# Side-chain replacements in a nanobody against a KilA-N domain protein

The target is a KilA-N DNA-binding domain-containing protein from Rhodobacterales.

Target sequence: MSAAKFGRSVGLRDHGGFIALIEAGHVSAIRQKNPKTGRQQYWLSEEEIASFHGRFVTLTTLSNETGHHRNTLKSLLEASRVARFSQDDRDFGANFLREEAIAALQ

Starting nanobody, numbered sequentially along the chain: EVQLVESGGGLVQAGESLRLSCAASGSSGFFVIMGWYRQPPGKQREGVAAIYYLDVTEYAESVKGRFAISKANAKNTVYLQMNSLRPEDTAVYYCKVNDLDRAYWGQGTQVTVSS

Backbone model:
Amino acid sequence: MSAAKFGRSVGLRDHGGFIALIEAGHVSAIRQKNPKTGRQQYWLSEEEIASFHGRFVTLTTLSNETGHHRNTLKSLLEASRVARFSQDDRDFGANFLREEAIAALQ
Amino acid sequence: EVQLVESGGGLVQAGESLRLSCAASGSSGFFVIMGWYRQPPGKQREGVAAIYYLDVTEYAESVKGRFAISKANAKNTVYLQMNSLRPEDTAVYYCKVNDLDRAYWGQGTQVTVSS
Repeated sequence: MSAAKFGRSVGLRDHGGFIALIEAGHVSAIRQKNPKTGRQQYWLSEEEIASFHGRFVTLTTLSNETGHHRNTLKSLLEASRVARFSQDDRDFGANFLREEAIAALQ
Repeated sequence: EVQLVESGGGLVQAGESLRLSCAASGSSGFFVIMGWYRQPPGKQREGVAAIYYLDVTEYAESVKGRFAISKANAKNTVYLQMNSLRPEDTAVYYCKVNDLDRAYWGQGTQVTVSS
């Protein structure tokens, strides 16, 4: 699956979101230059997609997993002081470490 | 331990249809990926179709427009509807699922398409 398609499916933006996770080294992806355009393209294997779900949740995926509305999840995570996953004062959208998010909902 | 039970394979004529089923049992299954692979005679196993947990689907080019993947989450079951079957679709078909930790494989079901 293309990284752009996957990132949108889990509710992350392309810019400053899922592609940024890959470029920061938090998600492994296959890099390939398009020979016609010269642009770099990112592709995810099933293993890389499963690895993302094992490490992270988004508000979109967590809402689907738990049945809670996104606003309820946001309030629960804030009350438990679980922040968006970030690096160098930059987050990657509504993306969280799975272990922290799941612990906050217990 | 997750166990996969495939069904729906068999012998059919070219142009006919089959529906494969794969039921997962043995634990509460939160599966982030469910899919089908096949191994044609004398060839390597290849991907056929996958469904991701937010219902995003992918297909091999050779089956697009003929095969449809679906799932029933309440039953932890993935299906493959195979229409307009061709002799080159003859293979052992394997169910594969991924939970958060690992991949699980079915035992395989034979599909044979005679001309």

All structures and binding outcomes here come from computed predictions, and none was measured.

## Trial 1

The binder received p.Glu58Met in CDR2 and p.Lys96Gln in CDR3. Glu58 had hydrogen-bonded to the backbone of target Met1, while Lys96 had formed salt bridges with target Glu46 and Glu47.

Predicted affinity decreased sharply, and the starting design remained the current lead. The variant could not be placed reliably. Methionine cannot reproduce a carboxylate's hydrogen bonding and glutamine lacks lysine's charge, so either loss could have been responsible.

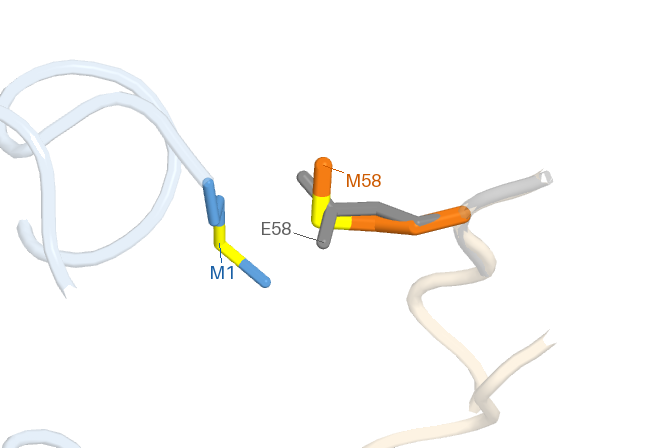
Binder p.Glu58Met beside target Met1, with the old side chain gray, the new one orange and the target's residues blue. Throughout, dashed lines are the polar contacts of just the one model drawn; the text counts only contacts that most of the models share.

## Trial 2

Both replacements, p.Ala50Asn and p.Val56Trp, lay in CDR2. Binder Ala50 had only grazed target Glu46, and Val56 had rested against target Met1 and Lys5.

The calculation strongly disfavored the pair and gave no dependable binding mode. Both side chains grew, tryptophan especially, so crowding was a possible cause.

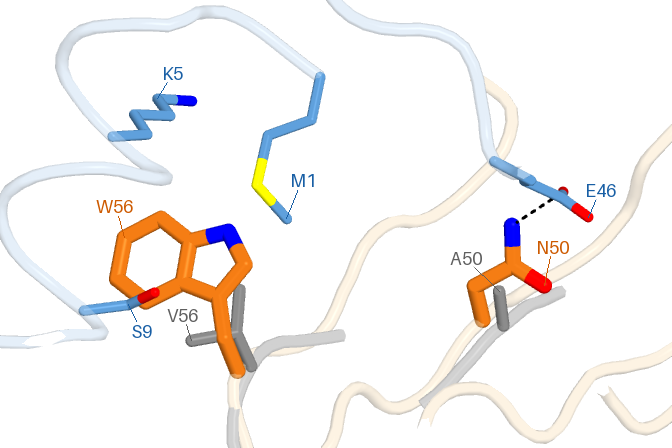
Binder p.Val56Trp and p.Ala50Asn with target Met1, Lys5, Ser9 and Glu46.

## Trial 3

This trial combined p.Gly29Ser in CDR1 with p.Tyr53Asn in CDR2. Gly29 had made no lasting target contact. Tyr53 had lain against target His53, Thr61, Asn64 and Glu65, hydrogen-bonding to the Thr61 backbone.

The replacements were predicted to strengthen binding, and the variant became the current lead. Ser29 also stayed clear of the target. Asn53 still touched target His53 and formed a hydrogen bond to Asn64, while binder Leu54 gained contact with target Thr60. The smaller residue may have let the loop settle closer, although an indirect effect of Ser29 could not be excluded.

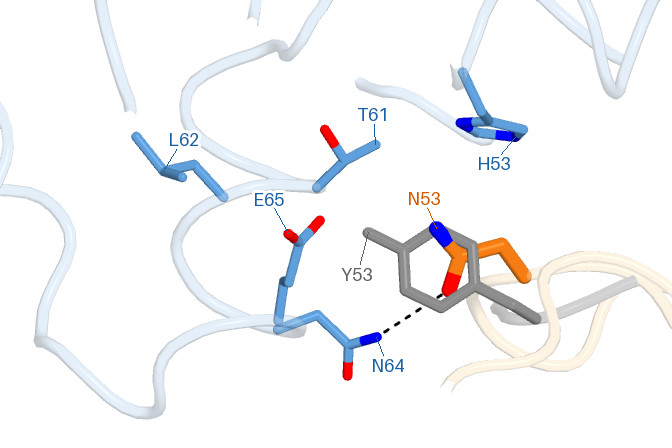
Binder p.Tyr53Asn among target His53, Thr61, Asn64 and Glu65.

## Trial 4

Next came p.Val32Tyr in CDR1 and p.Leu54His in CDR2. Val32 had contacted target Ala50 and His53, and Leu54 had contacted target Thr60 and Asn64.

The pair was predicted to destabilize the complex severely and was dropped. No trustworthy arrangement emerged. Tyrosine may have been too large for the valine's space, or histidine too polar to substitute for leucine.

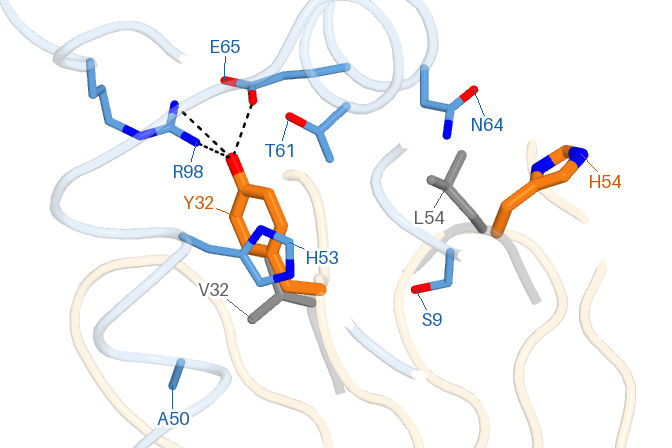
Binder p.Val32Tyr and p.Leu54His near target Ala50, His53 and Asn64.

## Trial 5

Two aromatic residues became arginines through p.Phe30Arg in CDR1 and p.Tyr52Arg in CDR2. Phe30 had leaned on target Glu65, and Tyr52 had covered target Met1, Glu46 and Ile49.

Binding was predicted to weaken greatly, leaving the current lead unchanged and the variant's position uncertain. Nearby glutamates evidently did not guarantee a good site for arginine. Its charged end may have suited the nonpolar side chains of Met1 and Ile49 poorly.

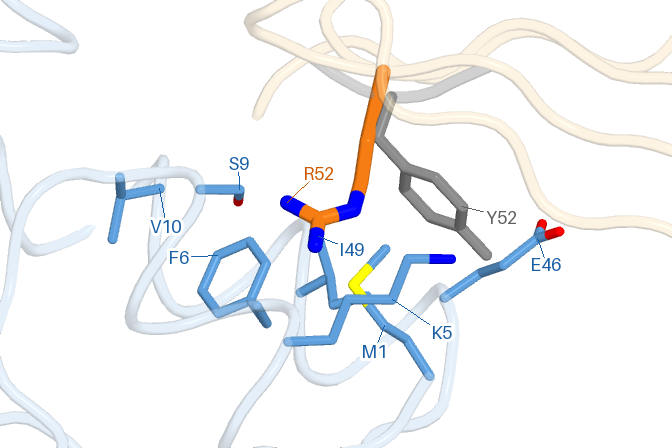
Binder p.Tyr52Arg with target Met1, Glu46 and Ile49.

## Trial 6

Here p.Ile33Arg in CDR1 accompanied p.Tyr52Phe. Both original residues had touched target Glu46 and Ile49, and Tyr52 had also reached Met1.

Predicted affinity fell steeply, and neither replacement was kept. The model found no convincing fit. Phenylalanine removed only a hydroxyl, whereas arginine put length and charge beside target Ile49. Arg33 was therefore the likelier cause, but the two effects were not separated.

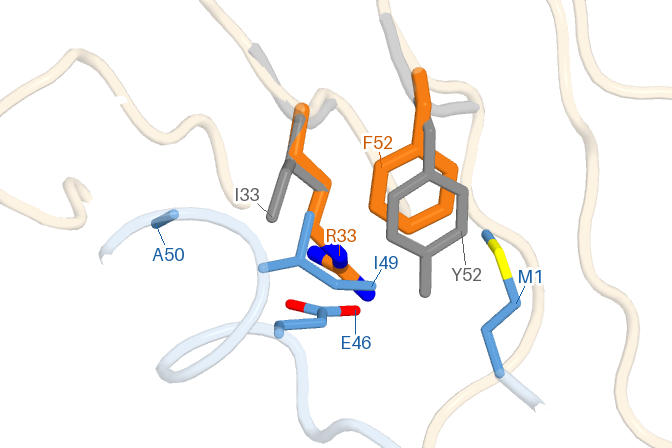
Binder p.Tyr52Phe and p.Ile33Arg facing target Met1, Glu46, Ile49 and Ala50.

## Trial 7

The replacements were p.Tyr52Val and, in CDR3, p.Asn98Asp. Tyr52 had spanned target Met1, Glu46 and Ile49, while Asn98 had only brushed target Glu46 and Ala50.

The calculation heavily disfavored this variant, so it was set aside. The binder moved to another site, where Val52 skimmed target Glu78 and Arg81, and Asp98 formed a salt bridge with target Arg84. Losing the ring and bringing a negative charge near Glu46 may both have undermined the original fit.

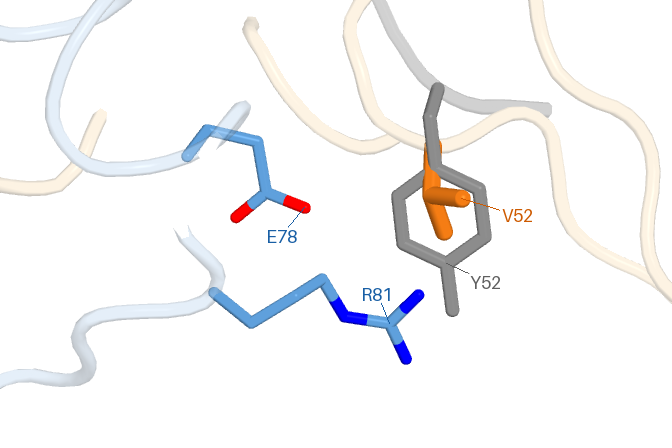
Binder p.Tyr52Val with target Glu78 and Arg81.

## Trial 8

Neighboring CDR2 positions changed through p.Asn53Phe and p.Leu54Lys. Asn53 had touched target His53 and hydrogen-bonded to Asn64, and Leu54 had sat against target Thr60 and Asn64.

A large predicted loss of affinity followed, and the current lead stood. The variant's placement was unresolved. Because the starting design had accommodated a ring at position 53, the charge of Lys54 on an uncharged patch was the more plausible problem.

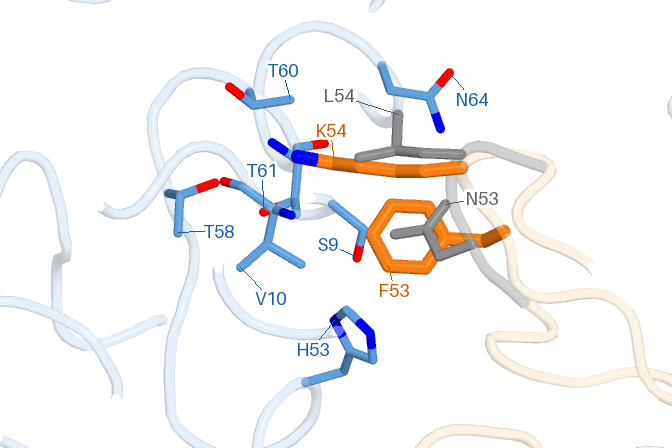
Binder p.Leu54Lys and p.Asn53Phe near target His53, Thr60, Thr61 and Asn64.

## Trial 9

This trial paired p.Ala50Pro with p.Asn98Tyr. Both old residues had made only glancing contact with target Glu46, and Asn98 likewise with target Ala50.

The pair was predicted to stabilize the complex and was carried into the current lead. Pro50 remained peripheral, but Tyr98 lay firmly against target Glu46 and Ala50. Binder Ile33 took over from Val32 in touching target Ala50. The backbone hydrogen bond from binder Thr57 to target Lys5 disappeared, as did contact between Leu100 and target His53. The ring probably filled underused space, though proline may also have contributed.

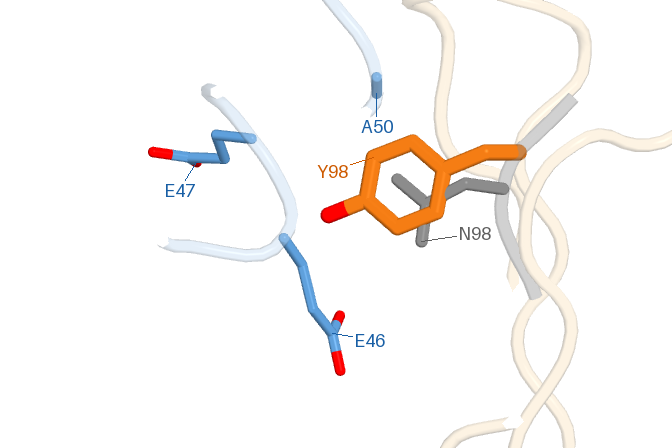
Binder p.Asn98Tyr beside target Glu46, Glu47 and Ala50.

## Trial 10

Leucine and phenylalanine traded places through p.Phe30Leu and p.Leu54Phe. Phe30 had contacted target Glu65, and Leu54 had contacted target Thr60 and Asn64.

Predicted affinity increased, making this variant the current lead. Leu30 retained the Glu65 contact, while Phe54 spread across target Ser9, Thr60, Thr61 and Asn64. Binder Tyr98, Leu100 and Asp101 gained contacts with target Glu47, His53 and Gly54, respectively, although Asn53 lost its hydrogen bond and close packing. The broader coverage by Phe54 was a likely explanation, but it was not tested apart from Leu30.

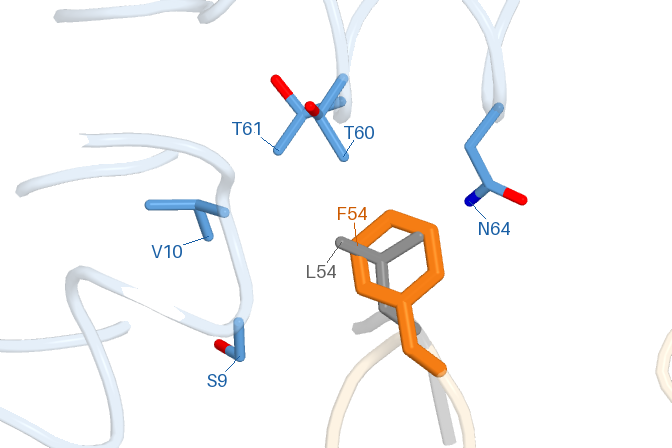
Binder p.Leu54Phe among target Ser9, Thr60, Thr61 and Asn64.

## Trial 11

The binder received p.Phe54Val and, in CDR3, p.Leu100Tyr. Phe54 had covered target Ser9, Thr60, Thr61 and Asn64, while Leu100 had nestled against target His53 and Arg98.

These replacements were predicted to weaken binding substantially and were discarded. Val54 hardly reached target Asn64. Tyr100 shifted to target Gly54, which binder Asp101 no longer touched. Valine seemed too short for its patch, and tyrosine seemed unable to occupy leucine's niche.

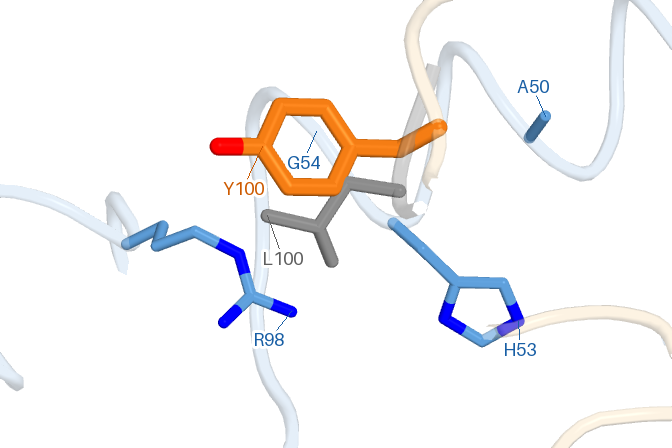
Binder p.Leu100Tyr near target His53, Gly54 and Arg98.

## Trial 12

The reversion p.Pro50Ala came with p.Tyr98Trp. Pro50 had grazed target Glu46, and Tyr98 had rested on target Glu46, Glu47 and Ala50.

Predicted affinity was essentially unchanged, so the current lead was retained. Trp98 kept those contacts and hydrogen-bonded to Glu46, while binder Ala50 remained marginal. Nearby contacts were reshuffled, with Tyr52 losing target Glu46. This suggested that either ring could serve at position 98 and that proline was dispensable, at least alongside tryptophan.

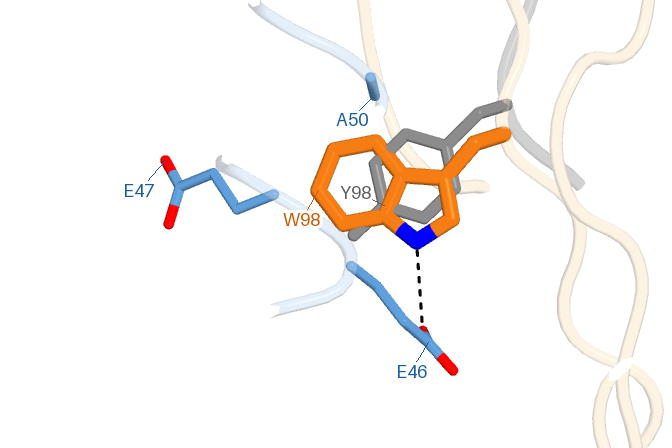
Binder p.Tyr98Trp beside target Glu46, Glu47 and Ala50.

## Trial 13

This trial joined p.Tyr52Trp to p.Asp101Gly in CDR3. Tyr52 had bridged target Met1, Glu46 and Ile49, and Asp101 had touched target Gly54.

The complex was predicted to be far less stable, and the pair was rejected. No reliable structure was obtained. Tryptophan may have fitted the tyrosine's site poorly, while glycine removed a contacting side chain and may have loosened CDR3.

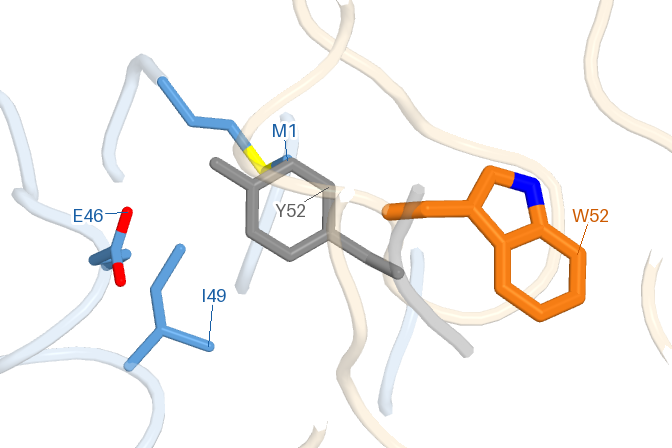
Binder p.Tyr52Trp with target Met1, Glu46 and Ile49.

## Trial 14

Here p.Ile33Arg was combined with p.Phe54Gly. Ile33 had touched target Glu46, Ile49 and Ala50, while Phe54 had lain across target Ser9, Thr60, Thr61 and Asn64.

The calculation disfavored the pair by a wide margin, and the current lead stayed. The binder had no well-defined position. Both replacements removed nonpolar packing, so either might have sufficed.

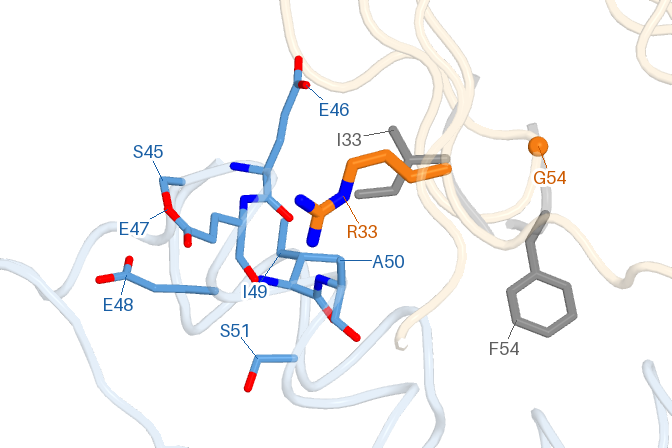
Binder p.Ile33Arg and p.Phe54Gly, with target Glu46, Ile49 and Ala50 among the residues drawn.

## Trial 15

The replacement p.Pro50Arg accompanied the reversion p.Tyr98Asn. Pro50 had been at the fringe of target Glu46, whereas Tyr98 had covered target Glu46, Glu47 and Ala50.

Predicted affinity decreased markedly, and neither was adopted. Arg50 formed a salt bridge with Glu46, but Asn98 only skimmed the target. Binder Tyr52 lost target Glu46, and Phe54 exchanged target Thr60 for Val10. The new ion pair apparently could not offset the missing ring, and arginine may itself have disturbed its neighbors.

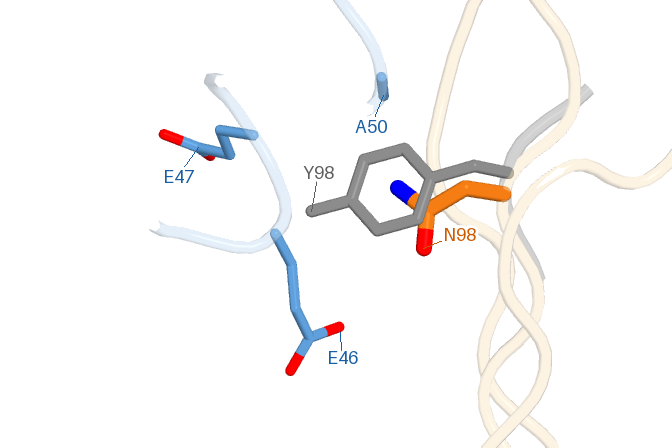
Binder p.Tyr98Asn beside target Glu46, Glu47 and Ala50.

## Trial 16

In this variant, p.Ile33Arg came with p.Glu58Ile. Ile33 had contacted target Glu46, Ile49 and Ala50, and Glu58 had hydrogen-bonded to the backbone of target Met1.

Binding was predicted to weaken drastically, so the current lead held. As with the earlier Arg33 variants, no credible complex emerged, suggesting that arginine did not fit there. However, Ile58 also could not make glutamate's hydrogen bond.

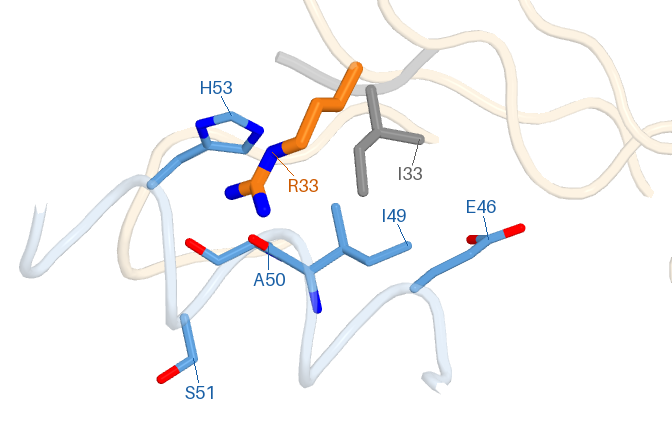
Binder p.Ile33Arg near target Glu46, Ile49 and Ala50.

## Trial 17

The replacements were p.Leu30Lys and p.Asn53Gln. Leu30 had leaned against target Glu65, while Asn53 by then only brushed target His53 and Asn64.

The calculation showed no clear preference, and the current lead was kept. Lys30 made only faint contact with Glu65, without a salt bridge, and Gln53 lightly touched target His53, Thr61 and Asn64. Both positions appeared to contribute little in this design.

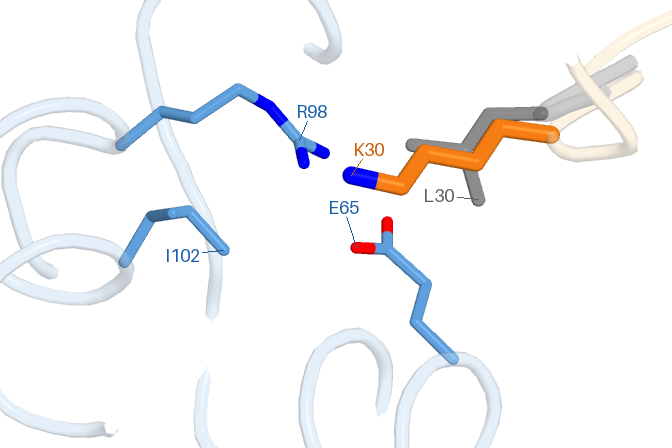
Binder p.Leu30Lys near target Glu65, Arg98 and Ile102.

## Trial 18

This trial combined p.Val56Thr with p.Leu100Ile. Val56 had rested on target Met1, and Leu100 on target His53 and Arg98.

The pair was predicted to destabilize the complex considerably and was not kept. Thr56 moved to target Ser9, and Ile100 to target Gly54. Binder Phe54 lost target Ser9 and Thr60, and Glu58 lost its hydrogen bond to Met1, although new hydrogen bonds formed elsewhere. Even at similar size, added polarity or altered branching seemed enough to shift the interface.

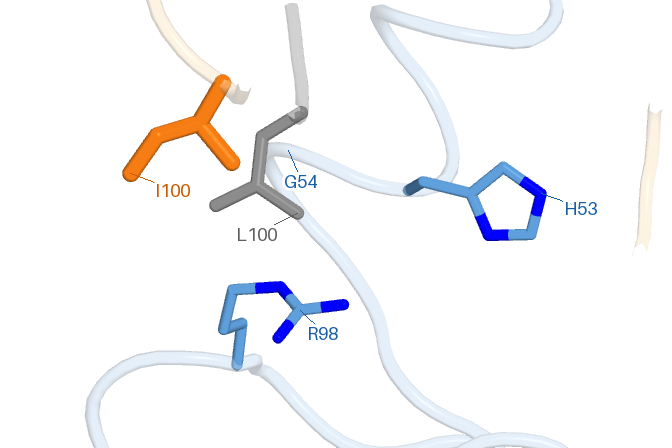
Binder p.Leu100Ile near target His53, Gly54 and Arg98.

## What the predictions favor

The best design came from trial 10 and carried p.Gly29Ser, p.Phe30Leu, p.Ala50Pro, p.Tyr53Asn, p.Leu54Phe and p.Asn98Tyr. Its predicted binding was much stronger than that of the starting design, and its interface was modelled with confidence.

Final sequence: EVQLVESGGGLVQAGESLRLSCAASGSSSLFVIMGWYRQPPGKQREGVAPIYNFDVTEYAESVKGRFAISKANAKNTVYLQMNSLRPEDTAVYYCKVYDLDRAYWGQGTQVTVSS

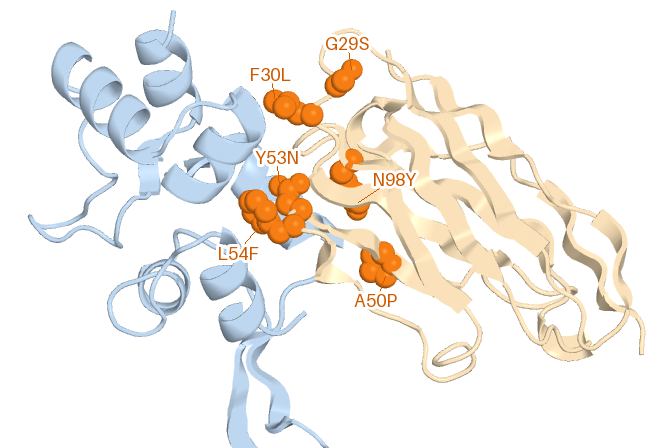
The whole final complex, with the target pale blue, the binder pale orange and side chains that differ from the start as orange spheres.

Because replacements came in pairs, preferences at single positions remain inferences. The predictions favor phenylalanine at binder position 54, over target Ser9, Thr60, Thr61 and Asn64, and tyrosine or tryptophan at 98, over target Glu46, Glu47 and Ala50. They also favor keeping binder Ile33 and Tyr52 against target Ile49, Val32 against target His53, Val56 against target Met1, and Leu100 against target His53 and Arg98.

The favored designs all kept the same polar anchors: binder Lys96 and framework Tyr37 at target Glu46, and binder Glu58 at the target Met1 backbone. Binder positions 29, 30 and 53 appear more forgiving.

The calculations argue against arginine at 33, departures from Tyr52 or Leu100, small or polar residues at 54, and negative charge at 98. Despite its glutamates, this surface is predicted to favor well-fitted rings and nonpolar side chains over added positive charge.